The target is phage tail assembly chaperone G from Clostridium cadaveris: MKITINNKEYKSVKMTRKYYKIYMEAFKQLENKEMYEDDDLDLMIKILVKLYDNNFTEDDINNELSVYEIVYNFMMLQENELLELNKKIEKAQKAFQKSKQ

The starting binder is a nanobody: QVQLQQSGGGLVQAGGSLRLSCAASGWTLGILAMGWFRQAPGKEREFVGGIYHMSGQTTYADSVRGRFTISRDDAKATVYLQMNSLKPEDTAVYYCATITYVATILGSSNYGIWGQGTQVTVSS

The two are predicted to dock like this:
Amino acid sequence: MKITINNKEYKSVKMTRKYYKIYMEAFKQLENKEMYEDDDLDLMIKILVKLYDNNFTEDDINNELSVYEIVYNFMMLQENELLELNKKIEKAQKAFQKSKQ
Amino acid sequence: QVQLQQSGGGLVQAGGSLRLSCAASGWTLGILAMGWFRQAPGKEREFVGGIYHMSGQTTYADSVRGRFTISRDDAKATVYLQMNSLKPEDTAVYYCATITYVATILGSSNYGIWGQGTQVTVSS
Repeated sequence: MKITINNKEYKSVKMTRKYYKIYMEAFKQLENKEMYEDDDLDLMIKILVKLYDNNFTEDDINNELSVYEIVYNFMMLQENELLELNKKIEKAQKAFQKSKQ
Repeated sequence: QVQLQQSGGGLVQAGGSLRLSCAASGWTLGILAMGWFRQAPGKEREFVGGIYHMSGQTTYADSVRGRFTISRDDAKATVYLQMNSLKPEDTAVYYCATITYVATILGSSNYGIWGQGTQVTVSS
């Protein structure tokens, strides 16, 4: 997963079980909310900093990303895992089908 | 909680087109993807295609690729299935559904919230 802050690109950590647990603990606090308050955005920002290995700060996010970009990048941490899982499954299924022809 | 309301089905001649709609009562943070499934009489529910919620990337079953297109209107919280070049074998009840956790999008058992279903009938 990649994020751009102040024209510099950063790559997220590998989503190990450790990092997935950290993300999901935050996500559970947010998943049923209809509106995001400042404390909700603060939580998303803290998780972004952590899952990008502290290679940027909360202040970098607060000054350079819009509210939309904060939410988008927070959600993409989980969606990217779904995308990668399904891409790998699709490749394996297509290779298997070709070998059986 | 999110509710899914479907519309747009009906009877169409082979070679024709239909657009199905799936309107959500609202978007929540927990939605990761929307999937379309179909079930013909006497058959199991099968994956048709899906759209990833944040990125907007789409994927399709081989049987419909090139004929069906998934799009959305975020202002209306609505996902569409545009079905072109319809064939009699496309006849089924079509369902939209949401997936909220990391899992394969192909498996219907991984989807938690389902629309009510929309009949599509393609006559030869």

The site is mostly helical. The binder's CDR1 loop lies against target Phe27, Leu30, Tyr36, Met75, Gln78 and Leu82. CDR2 sits along the target's Tyr72 to Leu83 stretch and hydrogen-bonds to Glu79, while CDR3 hydrogen-bonds to target Asn86.

Numbering is sequential along each chain, not by an antibody scheme. All structures and binding changes here are computed, not measured. Each variant is compared with its parent, the best design so far.

## Position 33

What does p.Ala33Val do in CDR1?

It gives a large predicted gain and is carried forward. Alanine only grazes target Leu82, whereas valine rests against it, plausibly filling a hydrophobic gap. Binder Thr28 also gains contact with target Asn32 and Glu34, and binder Gly30 forms a backbone hydrogen bond with target Glu31.

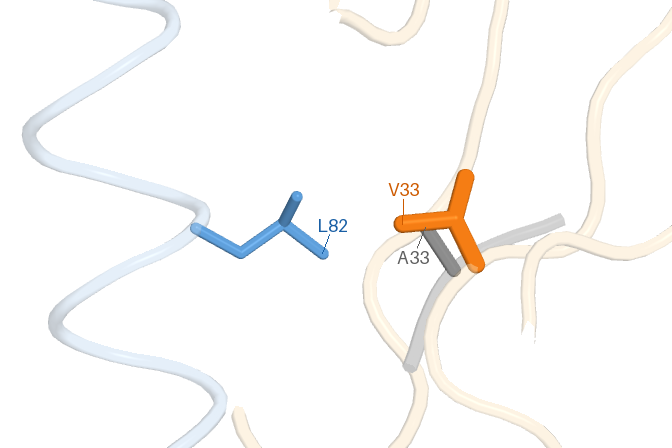
The p.Ala33Val change beside target Leu82, with the old side chain gray, the new one orange and the target blue. Each close-up shows one of several predicted models, with close polar atoms joined by dashes; only those that persist from model to model count as bonds in the text.

## Position 52

How does p.Tyr52Asn fare in CDR2?

It ranks far lower. Tyrosine lies across target Glu79, Leu82 and Leu83, a surface that small, polar asparagine probably cannot cover. The variant cannot be placed reliably on the target.

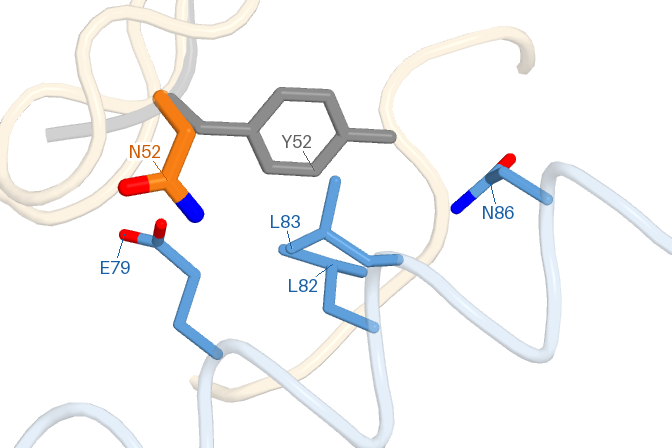
The p.Tyr52Asn variant laid onto the parent's pose, with target Glu79, Leu82, Leu83 and Asn86.

## A larger ring at 52

What about p.Tyr52Trp?

It is predicted to weaken binding greatly. No dependable binding arrangement emerges, which suggests that aromatic character alone cannot reproduce tyrosine's fit against target Glu79, Leu82 and Leu83.

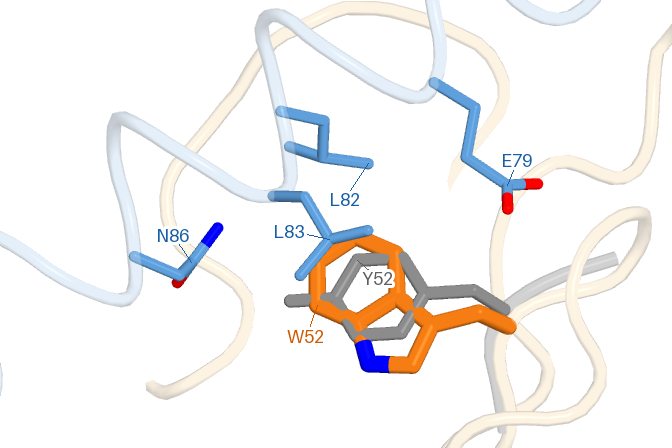
The p.Tyr52Trp change with target Glu79, Leu82, Leu83 and Asn86.

## Positions 29 and 59

What follows from pairing p.Leu29Val in CDR1 with p.Thr59Gln in CDR2?

The result is a predicted loss. Valine keeps leucine's contacts with target Tyr36 and Met75 and adds packing against Leu30 and Glu31, while its backbone bonds to Tyr36 instead of Glu31. Binder position 59 stays peripheral, brushing target Asn86 rather than Glu90. This pairing cannot separate the two effects.

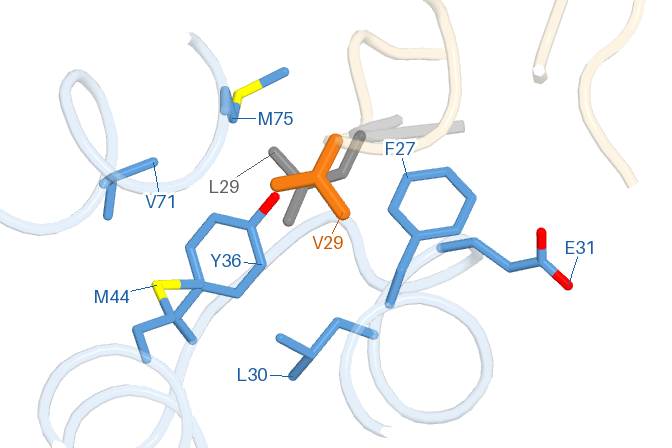
The p.Leu29Val change with target Phe27, Leu30, Glu31, Tyr36, Met44, Val71 and Met75.

## Position 29 alone

How does p.Leu29Val do by itself?

It too ranks lower, so it suffices for a loss. Valine touches target Phe27, Leu30, Glu31, Tyr36 and Met75, but the backbone hydrogen bond to Glu31 disappears. Branching close to the main chain may shift the loop.

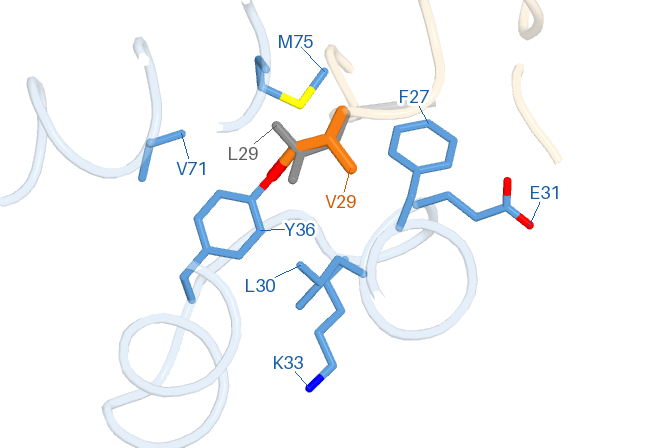
The lone p.Leu29Val change with target Phe27, Leu30, Glu31, Lys33, Tyr36, Val71 and Met75.

## Position 54

Which way does p.Met54Tyr in CDR2 move the design?

It is predicted to strengthen binding and joins the parent. Like methionine, tyrosine meets target Tyr72, Met75 and Met76 and bonds through its backbone to Glu79. A rigid ring may suit these aromatic and sulfur-bearing neighbors better. Binder Leu29 also gains contact with target Met44 and a backbone bond to Lys33, while binder Thr28 leaves target Glu34.

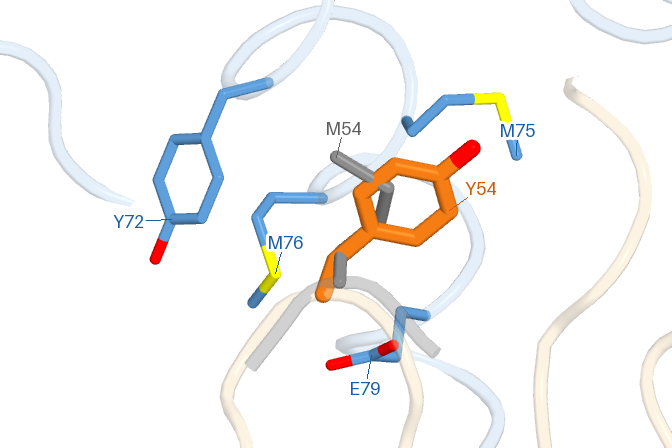
The p.Met54Tyr change with target Tyr72, Met75, Met76 and Glu79.

## A branched chain at 52

What is the effect of p.Tyr52Ile?

It is expected to reduce affinity sharply. The modelled complex is too uncertain to give contacts, but hydrophobicity alone apparently cannot replace the ring spanning target Glu79, Leu82 and Leu83.

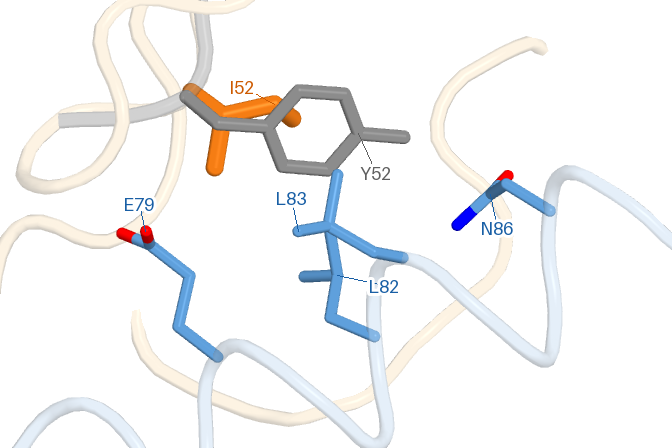
The p.Tyr52Ile change with target Glu79, Leu82, Leu83 and Asn86.

## A charge at 54

Where does p.Tyr54Arg rank?

It ranks far lower. Arginine keeps tyrosine's partners and also leans on target Glu79, without forming a salt bridge. An uncompensated charge among target Tyr72, Met75 and Met76 is probably costly. Binder Leu29 also loses its backbone bond to target Lys33.

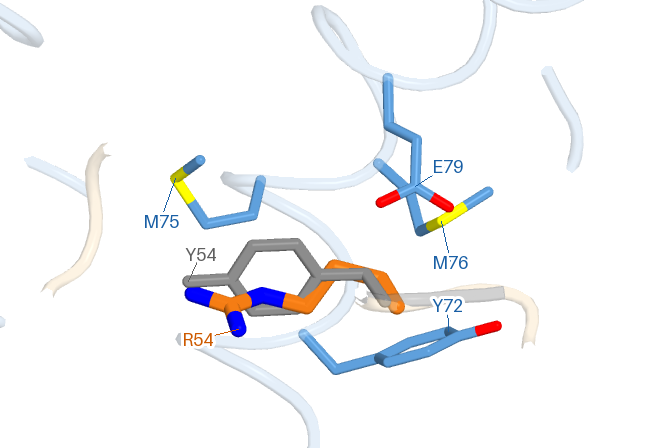
The p.Tyr54Arg change with target Tyr72, Met75, Met76 and Glu79.

## Position 30

What happens with p.Gly30Met in CDR1?

It is predicted to diminish binding. Methionine trades glycine's backbone bond to target Glu31 for packing against Phe27, Leu30 and Glu31. Binder Thr28 and Leu29 lose contacts with target Asn32, Leu30 and Lys33, suggesting that a side chain here disturbs the neighboring loop.

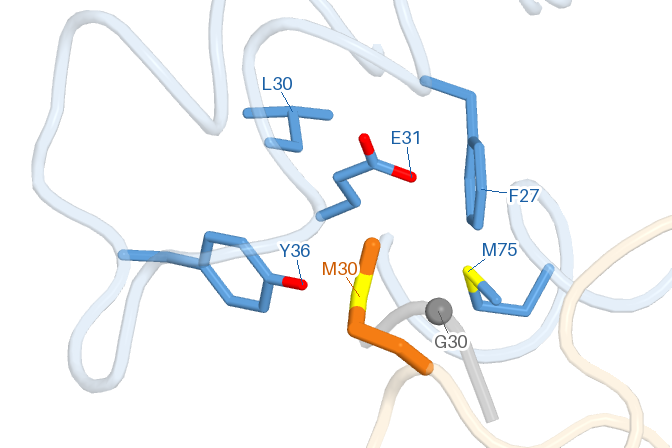
The p.Gly30Met change with target Phe27, Leu30, Glu31, Tyr36 and Met75.

## Position 104

How does p.Thr104Pro fare in CDR3?

It brings a predicted gain and is kept. Both residues rest on target Ile89, so local contacts do not explain the result, though proline may steady the loop. Elsewhere, binder Trp27 gains packing against target Phe27 and Glu31, and binder Gln1 bonds to target Asn32, while binder Thr28 and Leu29 give up contacts.

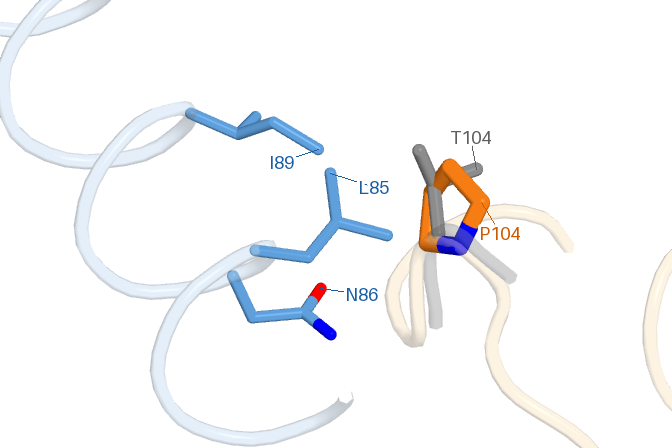
The p.Thr104Pro change with target Leu85, Asn86 and Ile89.

## Position 27

What does p.Trp27Glu do in CDR1?

The predicted loss is large. Tryptophan covers target Phe27, Glu31, Asn32 and Lys33 and hydrogen-bonds to the Leu30 backbone, whereas the variant has no trustworthy placement. Glutamate lacks that broad ring and may be repelled by target Glu31.

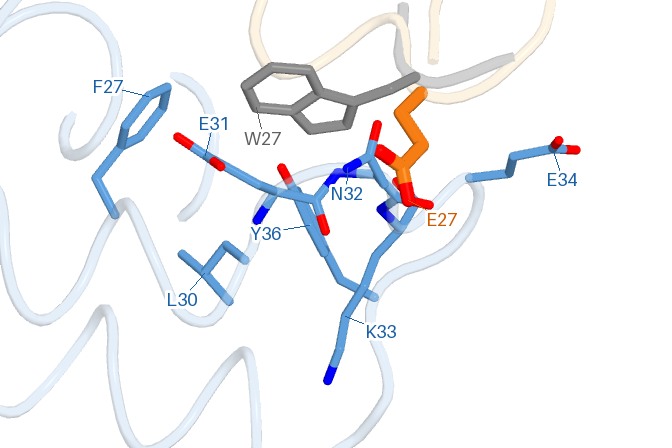
The p.Trp27Glu variant laid onto the parent's pose, with target Phe27, Leu30 through Glu34, and Tyr36.

## Position 101

What comes of p.Tyr101Arg in CDR3?

It is expected to enhance affinity, and this variant becomes the parent. Tyrosine only skims target Gln78 and Leu82. Arginine reaches target Met24 and forms a salt bridge with Glu31, a likely source of the gain. CDR1 contacts also shift from binder Trp27 toward Thr28 and Leu29.

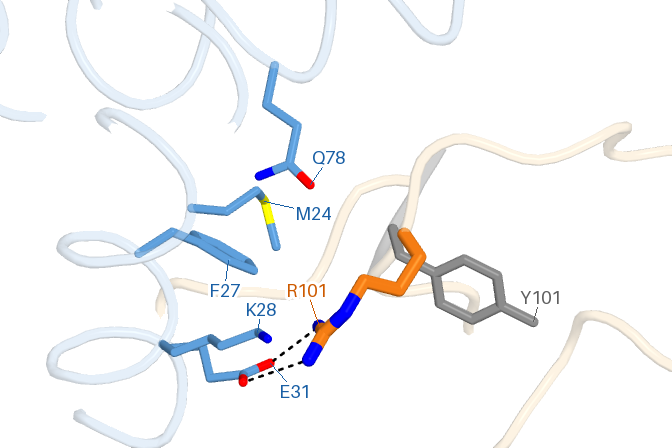
The p.Tyr101Arg change with target Met24, Phe27, Lys28, Glu31 and Gln78.

## A larger ring at 54

How does p.Tyr54Trp compare?

It ranks about level, so tyrosine stays. Tryptophan preserves the contacts with target Tyr72, Met75, Met76 and Glu79 and extends to Val71. The patch seems to accept a larger ring without rewarding it.

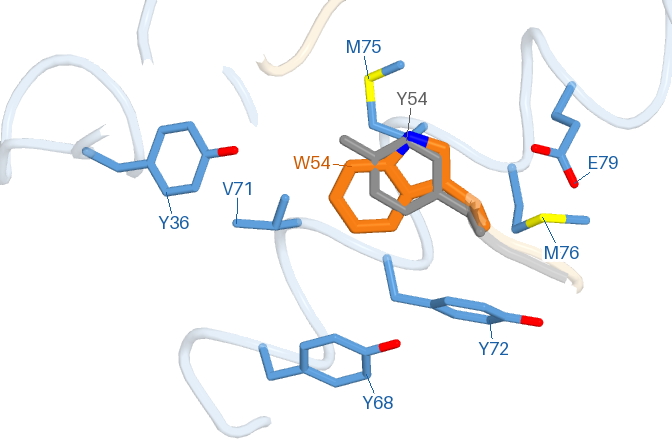
The p.Tyr54Trp change with target Tyr36, Tyr68, Val71, Tyr72, Met75, Met76 and Glu79.

## A charge at 52

What is expected of p.Tyr52Lys?

It is predicted to weaken binding severely. Lysine still lies against target Glu79 and Leu82, but loses Leu83 and makes no salt bridge. A thin, charged chain probably covers these leucines poorly.

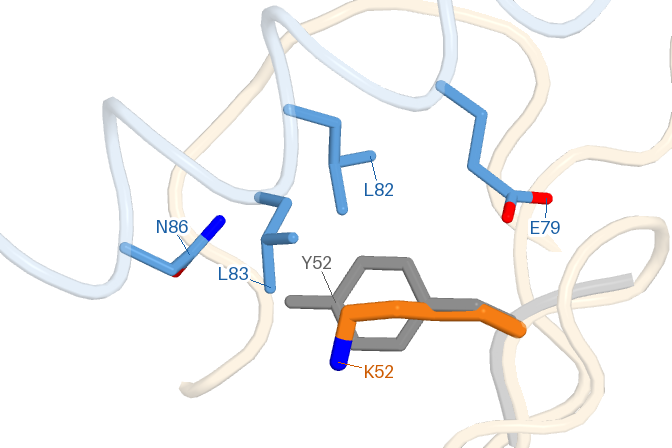
The p.Tyr52Lys change with target Glu79, Leu82, Leu83 and Asn86.

## Positions 105 and 106

What do p.Ile105Leu and p.Leu106Ile do together in CDR3?

The pair is predicted to boost binding, and both are kept. Binder position 105 retains its packing against target Leu82 and Asn86 and its backbone bond to Asn86. Position 106, previously without steady contact, just reaches target Gln93.

The benefit may be indirect, and neither change can be credited alone. Binder Arg65 gains a salt bridge with target Glu90, and binder Thr28 bonds to the target Glu31 backbone, although binder Leu29 loses some packing.

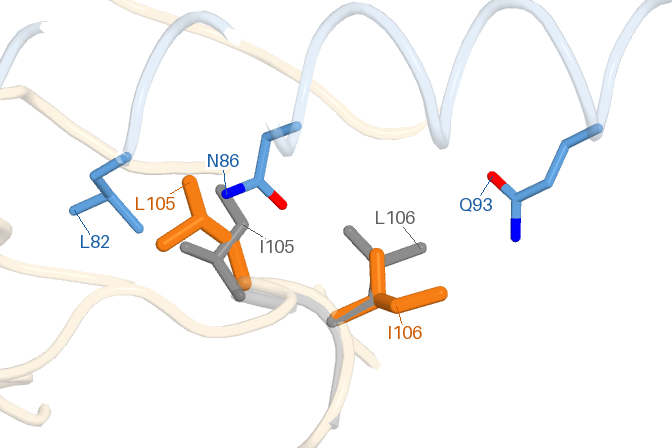
The p.Ile105Leu and p.Leu106Ile changes with target Leu82, Asn86 and Gln93.

## An amide at 30

Where does p.Gly30Asn land?

It ranks lower. Asparagine keeps glycine's backbone bond to target Glu31, touches Phe27 and adds hydrogen bonds to Asn32 and the Glu31 backbone. However, binder Thr28 loses its own bond to that backbone. As with methionine, new contacts seem to come at a neighbor's expense.

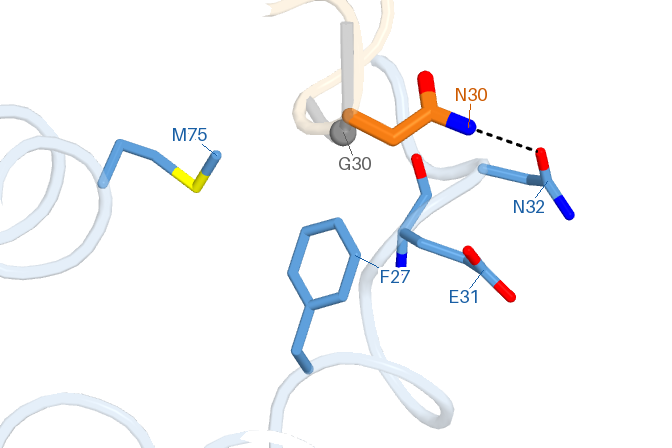
The p.Gly30Asn change with target Phe27, Glu31, Asn32 and Met75.

## What the predictions favor

The best design ranks far higher than the start and carries p.Ala33Val, p.Met54Tyr, p.Tyr101Arg, p.Thr104Pro, p.Ile105Leu and p.Leu106Ile: QVQLQQSGGGLVQAGGSLRLSCAASGWTLGILVMGWFRQAPGKEREFVGGIYHYSGQTTYADSVRGRFTISRDDAKATVYLQMNSLKPEDTAVYYCATITRVAPLIGSSNYGIWGQGTQVTVSS

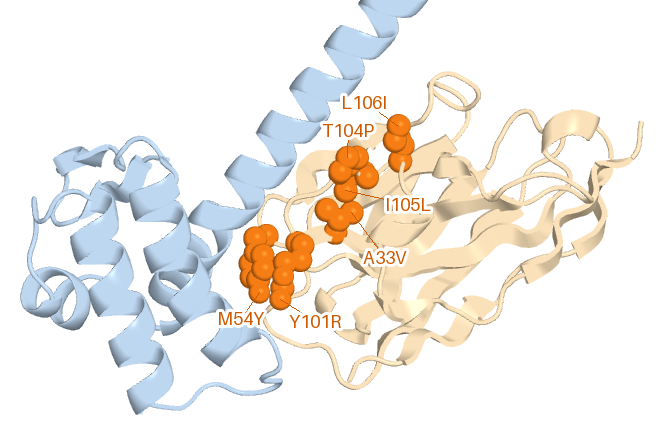
The final complex, with the target pale blue, the binder pale orange and side chains that differ from the start as orange spheres.

In CDR2, the predictions favor binder Tyr52 across target Glu79, Leu82 and Leu83, and an aromatic residue at binder position 54 against target Tyr72, Met75 and Met76. The backbone of binder residues 53 to 55 hydrogen-bonds to target Glu79.

In CDR1, they favor tryptophan at 27, leucine at 29, glycine at 30 and valine at 33, with backbone bonds to target Glu31 and Lys33. In CDR3, they favor Arg101 paired with target Glu31, proline at 104 against target Ile89, and the binder's Leu105 and Ile106 together, with backbone bonds to target Asn86 intact.

They disfavor replacing binder Tyr52, placing arginine at 54 or glutamate at 27, shortening Leu29 to valine, and adding a side chain at 30. Added charge is favored only where it finds a salt-bridge partner, and extra contacts alone do not guarantee a predicted gain.